# Designing a nanobody against TWT_455

The target is the UPF0102 protein TWT_455 from Tropheryma whipplei.

Target sequence: MTHDVSKYALGRIAEDKACDYLSVNGYIVLDRNWYCRFGELDIIARKNGVIVAVEVKGGKRNADYPICNITVKKLSKLTFLLKAWLHENKLNEFCIDLRIDAISVTFIPELQIRHFVGIL

Starting nanobody, numbered sequentially like the target: QVQLVETGGGLVQAGGSLRLSCATSGFIFGFYIEGWYRQAPGKERELVASITSRGTINYADSVKGRFTISRDNAKNTISLEMNSLKPDDTAVYYCNIDIIGQRPGTNWGQGTQVTVSS

In silico complex, binder last:
Amino acid sequence: MTHDVSKYALGRIAEDKACDYLSVNGYIVLDRNWYCRFGELDIIARKNGVIVAVEVKGGKRNADYPICNITVKKLSKLTFLLKAWLHENKLNEFCIDLRIDAISVTFIPELQIRHFVGIL
Amino acid sequence: QVQLVETGGGLVQAGGSLRLSCATSGFIFGFYIEGWYRQAPGKERELVASITSRGTINYADSVKGRFTISRDNAKNTISLEMNSLKPDDTAVYYCNIDIIGQRPGTNWGQGTQVTVSS
Repeated sequence: MTHDVSKYALGRIAEDKACDYLSVNGYIVLDRNWYCRFGELDIIARKNGVIVAVEVKGGKRNADYPICNITVKKLSKLTFLLKAWLHENKLNEFCIDLRIDAISVTFIPELQIRHFVGIL
Repeated sequence: QVQLVETGGGLVQAGGSLRLSCATSGFIFGFYIEGWYRQAPGKERELVASITSRGTINYADSVKGRFTISRDNAKNTISLEMNSLKPDDTAVYYCNIDIIGQRPGTNWGQGTQVTVSS
């Protein structure tokens, strides 16, 4: 009866699987679990000149398929955080294309990864 | 301009090991990705391993657990430790630096041949 530990472990495993998926699909992971005083980003990756913040949602069972509940407000926060990451790394946001993606990862009955490219 | 020189290639038996090194010269500023790529005859150049200026590492699935990338900032070198080599690893290995915010894929070394005999 260690439900909280299982949920934390599931989230870490989901993030690892998301990174593996991104690498196989031609992304280079630039940073992981980045945080500042305003929030955090799960994965920051790059493909074809676009820098992408990837929000990862893990679920135990495929029937529990995590619904992407990214609101306009949350999308704005993720975009702000990605720009803050660029600033921390001395990159000019006006010269770099940015994108927010989501990846859902579920494990039972089998590993299933869904990649939602370019969340509005 | 950044110049890259690869060393350490050669002929090795399957199951053996090699260590590649890439020396960089010139000034690198900003966020960058240093990487090893390989190209076998008749195939496209593919990423093998990369390390960013912040230390984040990526590996191709085909080399995970066998290859290790590392960087020595004091010597301005990156290295690729290759263990448990297979004939399928035979290729010319190239070092590359991709500086974010600049044109990608323009800083390549001359390459070093790795040949794995069965």

All structures and binding effects described here are computed predictions, not laboratory measurements.

## 1. What does F31W + I100E do?

The binder's F31, in CDR1, rests against target L30, W85, N89 and L91, while its I100, in CDR3, meets target R46 and L91. The pair is predicted to weaken binding sharply, so the starting design remains the running best. No reliable pose emerges. A larger ring may crowd this mostly hydrophobic patch, or a charge beside target L91 may be costly.

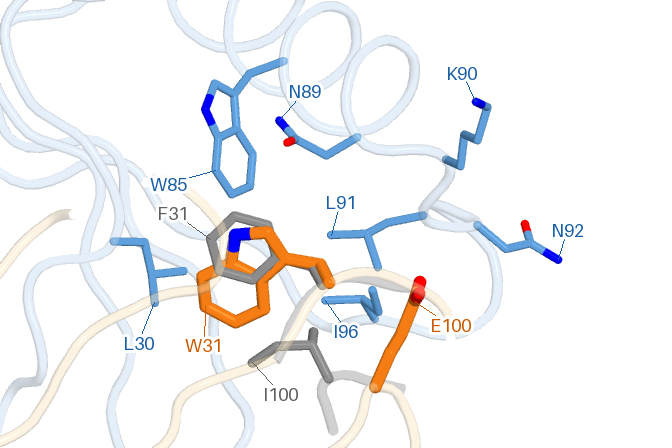
I100E and F31W overlaid on the earlier pose near target L30, W85 and L91, with old side chains gray, new ones orange and target residues blue. Each close-up shows one of several predicted models, with close polar atoms joined by dashes; the text follows the consensus of the predictions, so the two can differ.

## 2. How does N58W + D98E + P104N compare?

In CDR2, N58 lies against target I28 and V29 and hydrogen-bonds to the V29 backbone. In CDR3, D98 forms a salt bridge with target R46, and P104 has no stable contact. The variant ranks worse and is dropped.

E98 keeps the bridge and N104 stays free, but W58 trades its strand contacts for packing and a hydrogen bond with target S23. Binder T56 loses target V29, and binder D61 approaches the like-charged target D20, so a shifted CDR2 may be responsible.

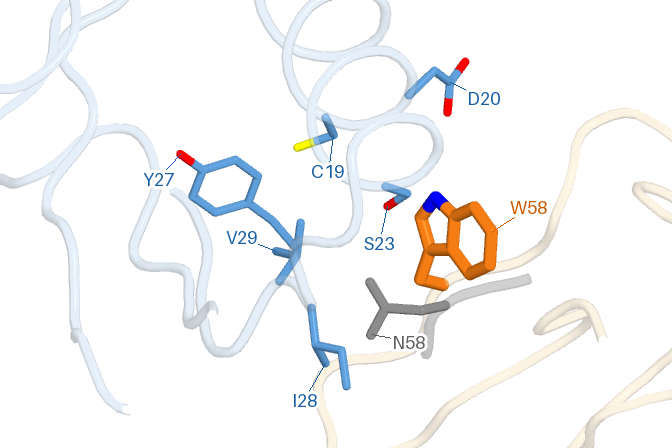
N58W beside target S23, I28 and V29.

## 3. What happens with F31W + T52I?

Binder F31 and T52, a CDR2 residue, both touch target L30, with F31 also reaching W85, N89 and L91. Predicted affinity decreases steeply, and the variant cannot be placed with confidence. Both substitutions add bulk around one leucine. Tryptophan at 31 is shared with step 1, making it a suspect, though it is never tested alone.

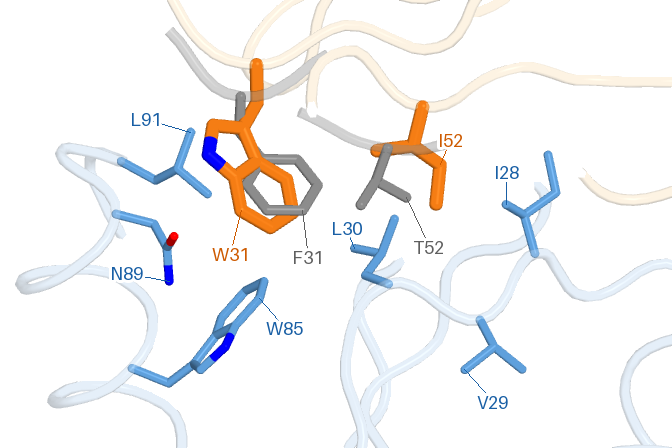
F31W and T52I around target L30 and W85.

## 4. How does I33V + T56N fare?

The binder's I33, in CDR1, covers target I28 and L30. Its T56, in CDR2, touches target V29 and L30 and hydrogen-bonds to the L30 backbone. This combination is expected to hurt binding.

V33 reaches only I28, N56 keeps only its packing against L30, and binder N58 slips off target I28. Thinner coverage of the hydrophobic strand is the likely cost.

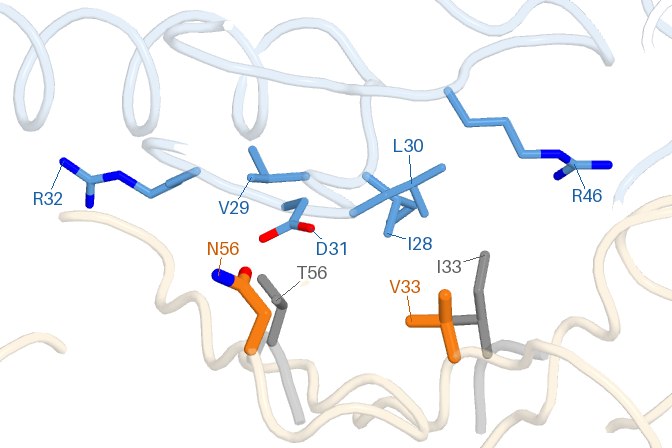
T56N and I33V along target I28, V29 and L30.

## 5. What comes of T52F + I100M?

Binder T52 sits against target L30, and binder I100 against target R46 and L91. The variant ranks far worse, with no dependable pose. A phenyl ring may not fit where threonine does, and flexible methionine may fill its site less snugly, but the two effects cannot be separated.

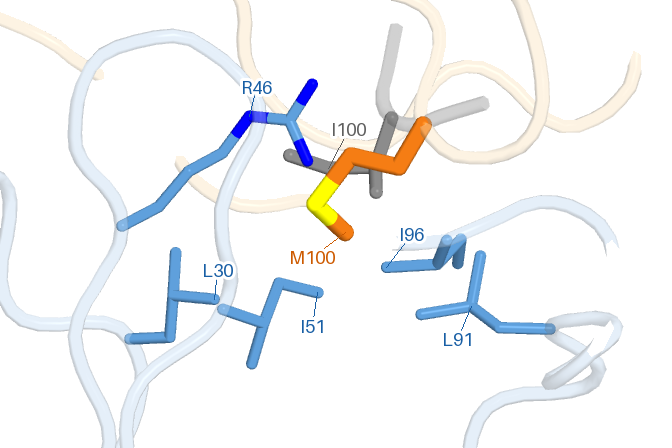
I100M near target R46 and L91.

## 6. What is the effect of I28T + I33T?

Both positions belong to CDR1. The binder's own I28 makes no lasting contact, whereas its I33 touches the target's I28 and L30. A large loss of affinity is predicted, and the pose becomes uncertain. Threonine at 33 would offer those hydrophobic residues a shorter, more polar partner, although position 28 could also affect the loop's shape.

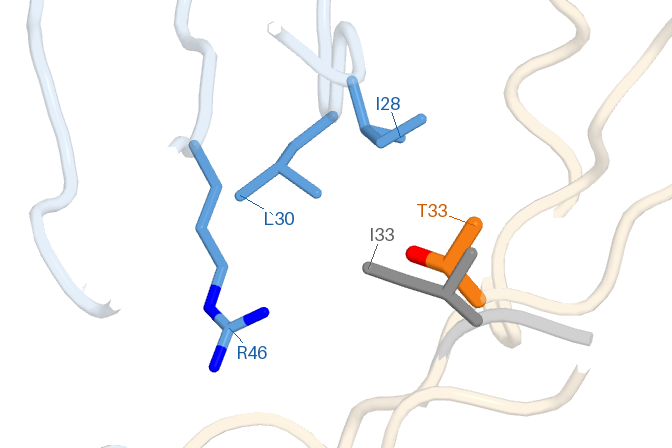
I33T facing target I28 and L30.

## 7. What does F29Y + T56V do?

F29, in CDR1, has no steady partner on the target. Binder T56 contacts target V29 and L30, including the L30 backbone hydrogen bond. The pair is predicted to strengthen binding and becomes the running best.

Y29 also makes no steady contact, while V56 touches target V29, L30 and D31. Valine keeps threonine's branched shape with a methyl in place of the hydroxyl. That may suit this strand well enough to offset the lost hydrogen bond, though Y29 could contribute indirectly.

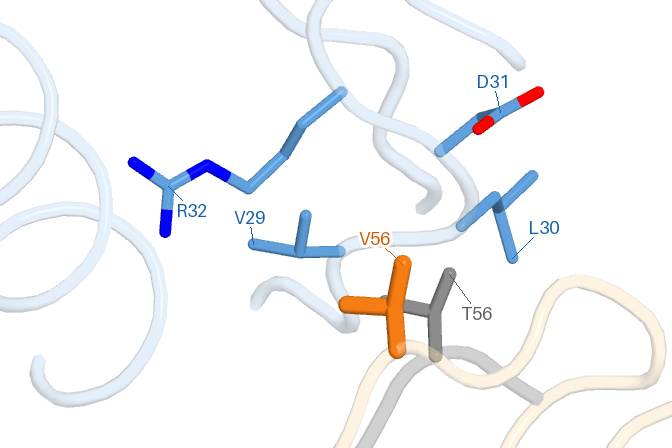
T56V beside target V29, L30 and D31.

## 8. How does R54L + G101N compare?

R54, in CDR2, lies against target D31 and forms a salt bridge with it. G101, in CDR3, has no regular contact. Predicted affinity increases, and both substitutions join the running best.

L54 still touches D31, and N101 reaches target I96. Meanwhile binder V56 leaves D31, and binder T52 loses a hydrogen bond it has been making to the target L30 backbone. Salt bridges exposed to water often contribute little, so the new packing may outweigh these losses.

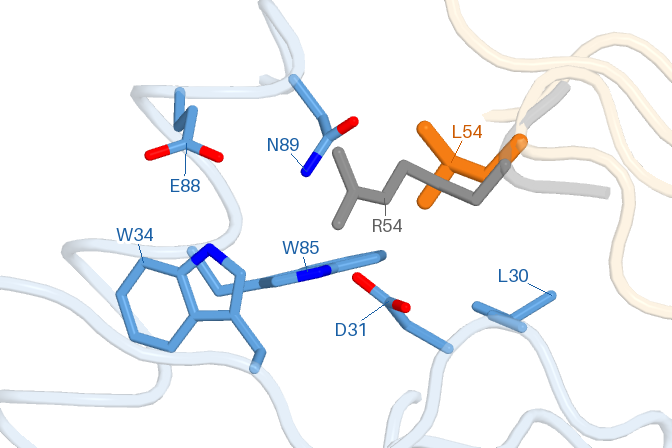
R54L near target D31, W85 and E88.

## 9. What happens with F31Y + N101V?

Binder F31 nestles among target L30, W85, N89 and L91, and binder N101 touches target I96. The variant is expected to hurt binding badly and is set aside.

Y31 keeps the same neighbors and adds a hydrogen bond to the L30 backbone, while V101 loses I96 and only grazes target L91. The contacts do not readily explain so large a drop, although burying a hydroxyl can cost more than its hydrogen bond returns.

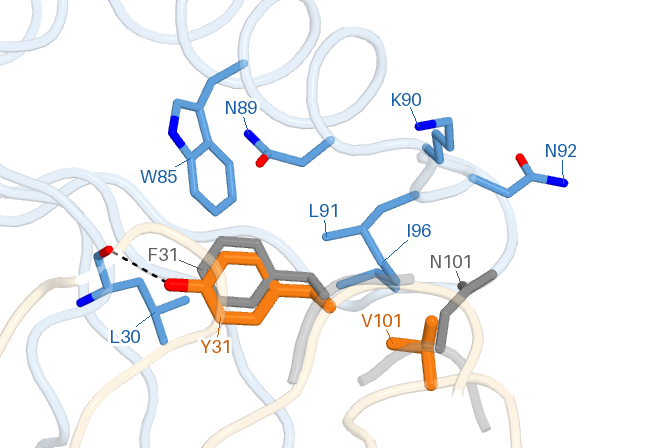
F31Y and N101V near target L30, L91 and I96.

## 10. How does N58E + Y59H fare?

Binder N58 holds target I28 and V29, with its hydrogen bond to the V29 backbone. Its CDR2 neighbor Y59 only brushes target S23. This pair ranks far worse and yields no trustworthy pose. Glutamate is longer and charged, and lacks asparagine's hydrogen-bond donor, so it may match the strand's edge poorly.

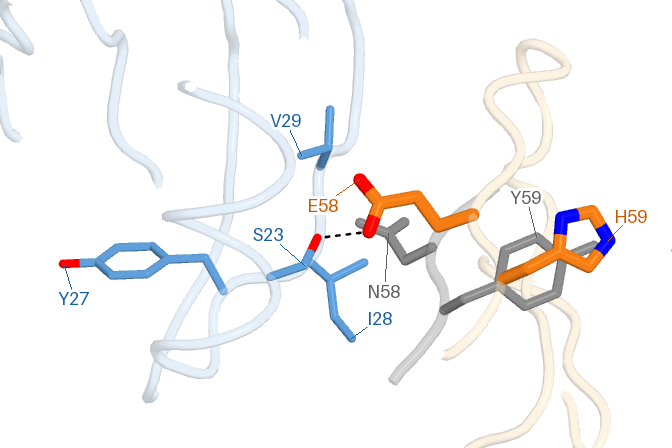
N58E and Y59H near target S23, I28 and V29.

## 11. What comes of I33L + D98Y?

Binder I33 spans target I28 and L30, and binder D98 pairs with target R46. The substitutions are predicted to weaken binding.

L33 touches only I28, as valine did. Y98 lies against R46 and hydrogen-bonds to it, but cannot form a salt bridge. Isoleucine's particular shape, the charge pair or both probably matter.

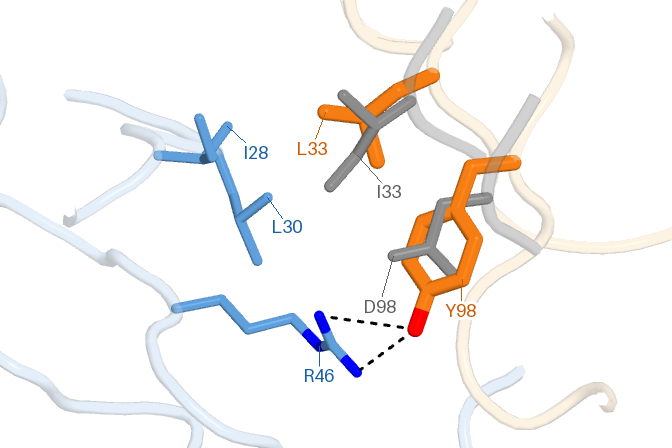
I33L and D98Y facing target I28, L30 and R46.

## 12. What is the effect of D98F + I100N?

Both binder residues meet target R46, D98 through its charge and I100 through packing that extends to target L91. Predicted affinity decreases markedly.

F98 barely reaches target I28 and R46, N100 skims L91, and binder I33 loses target I28. Binder N101 now touches and hydrogen-bonds to R46, which apparently cannot replace the salt bridge and hydrophobic cover.

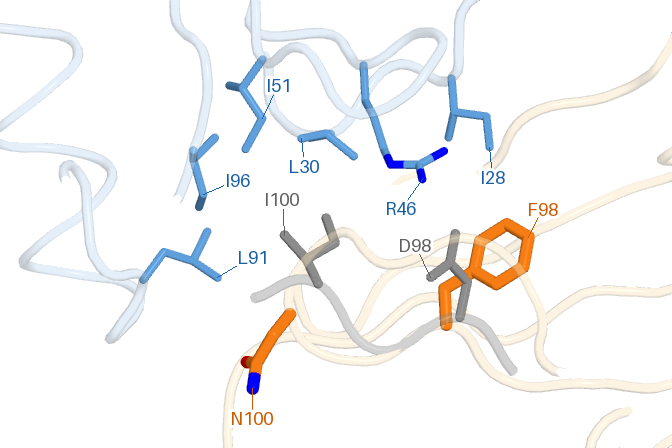
I100N and D98F around target R46 and L91.

## 13. What does I33Q + T52V do?

Binder I33 and T52 share target L30, and I33 also touches target I28. The design ranks worse than the running best.

V52 maintains its contact, but Q33 retains only I28. Losing L30 again accompanies a decline, suggesting that position 33 needs to reach both residues. The missing hydroxyl at 52 may also count.

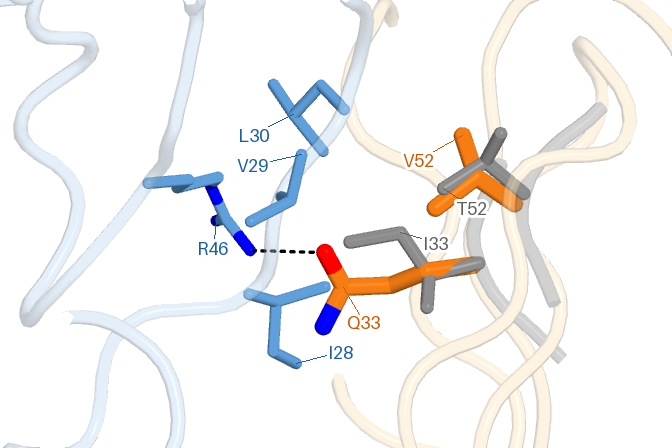
I33Q and T52V beside target I28 and L30.

## 14. How does F31M + I33M + I100V compare?

Together, binder F31, I33 and I100 cover target I28, L30, R46, W85, N89 and L91. The trio is predicted to weaken binding greatly, and no convincing pose is found. All the replacements are hydrophobic, so this surface seems to require matching shapes as well as nonpolar chemistry.

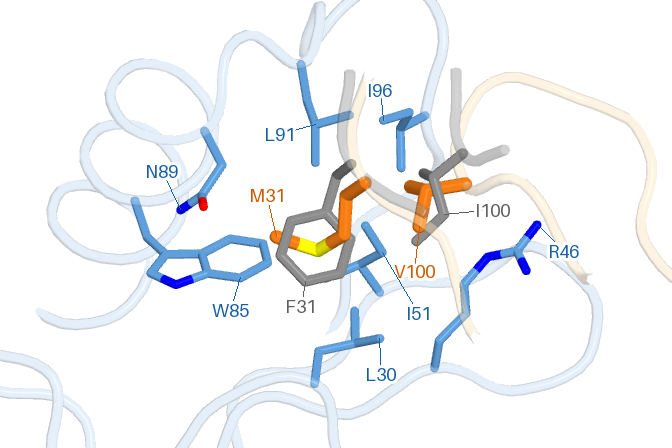
F31M and I100V near target L30, R46, W85 and L91.

## 15. What happens with V56F + I100F + N101G?

Binder V56 rests on target V29 and L30, I100 on target R46 and L91, and N101 on target I96. The variant ranks much worse, without a settled pose. Either ring could crowd a site suited to a smaller side chain, and glycine removes the side chain facing I96.

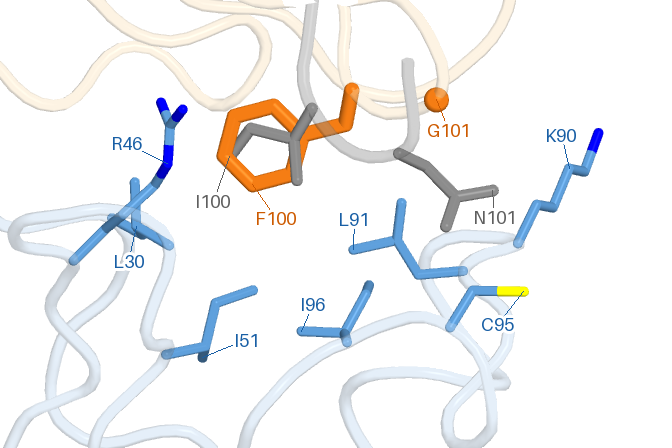
I100F and N101G near target R46, L91 and I96.

## 16. How does F31H + I33L fare?

Binder F31 and I33 flank target L30, with F31 extending to W85, N89 and L91, and I33 to I28. Expected affinity falls a long way, and the placement is unreliable. I33L also appears in the milder decline of step 11, which casts suspicion on the smaller, more polar histidine ring, though the backgrounds differ.

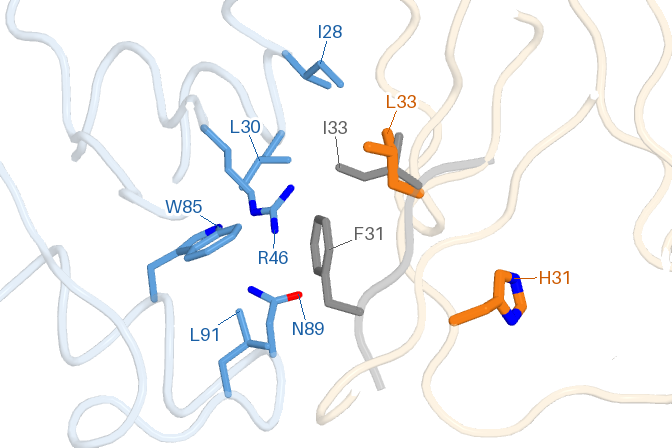
F31H and I33L overlaid on the earlier pose near target I28, L30 and W85.

## 17. What comes of N58M + D98W + I100V?

Binder N58 hydrogen-bonds to the target V29 backbone and touches I28 and V29, D98 bridges to target R46, and I100 meets target R46 and L91. These changes are expected to hurt severely, and they leave no credible pose. Removing both the amide and the carboxylate probably costs polar anchors that help position the nanobody.

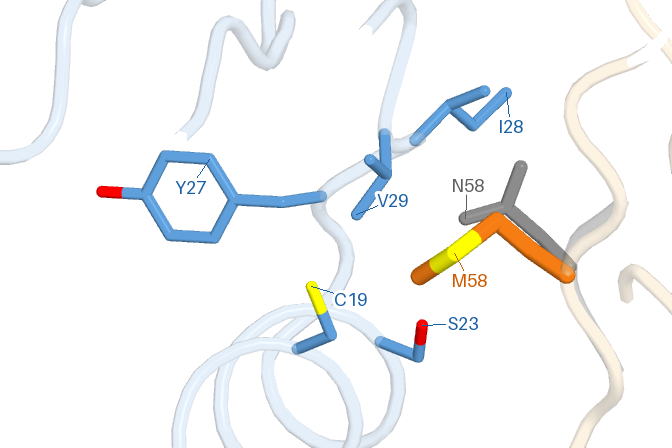
N58M overlaid on the earlier pose beside target I28 and V29.

## 18. What is the effect of Y59L + I100L + R103T?

Binder Y59 grazes target S23, I100 contacts target R46 and L91, and R103, in CDR3, has no consistent partner. Predicted affinity increases, making this the running best.

L59 and T103 make no steady contact, and L100 keeps R46 but not L91, so the contacts do not explain the gain. Leucine does preserve isoleucine's size and hydrophobicity, which may be why it is tolerated.

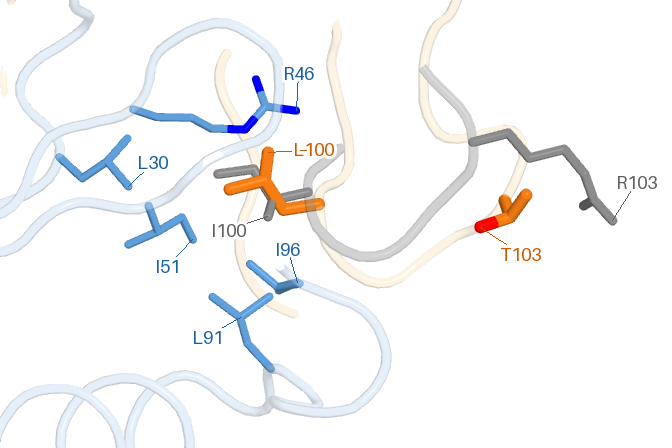
I100L and R103T, with target R46, L91 and I96.

## The resulting design

The best design overall carries F29Y + R54L + T56V + Y59L + I100L + G101N + R103T. It ranks far better than the start and has a confidently predicted interface. In this model, binder Y29 touches target K90, binder N101 no longer shows its contact with target I96, and framework K64 forms a salt bridge with target D20, as it does in the starting design.

Final sequence: QVQLVETGGGLVQAGGSLRLSCATSGFIYGFYIEGWYRQAPGKERELVASITSLGVINLADSVKGRFTISRDNAKNTISLEMNSLKPDDTAVYYCNIDILNQTPGTNWGQGTQVTVSS

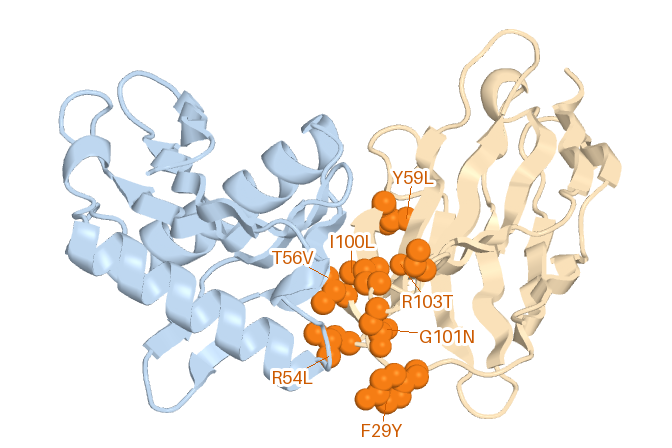
The whole final complex, with the target pale blue, the binder pale orange and side chains that differ from the start as orange spheres.

## What this target wants from a binder

The predictions favor close hydrophobic packing on the target's I28–L30 strand and the neighboring W85, N89 and L91. On the binder, that means phenylalanine at 31, isoleucine at 33, a small threonine at 52 and valine at 56. Leucine suits position 54, against target D31, and leucine or isoleucine suits 100, against target R46.

They also favor keeping the polar anchors: binder N58 to the target V29 backbone, D98 to target R46, and K64 to target D20, although K64 is never varied.

Every variant that replaces binder F31, I33, T52, N58 or D98 ranks worse. The predictions also argue against aromatic rings at 56 or 100 and polar residues at 100, and an added hydrogen bond does not guarantee a gain. Because substitutions always come in groups, these preferences for individual positions remain inferences.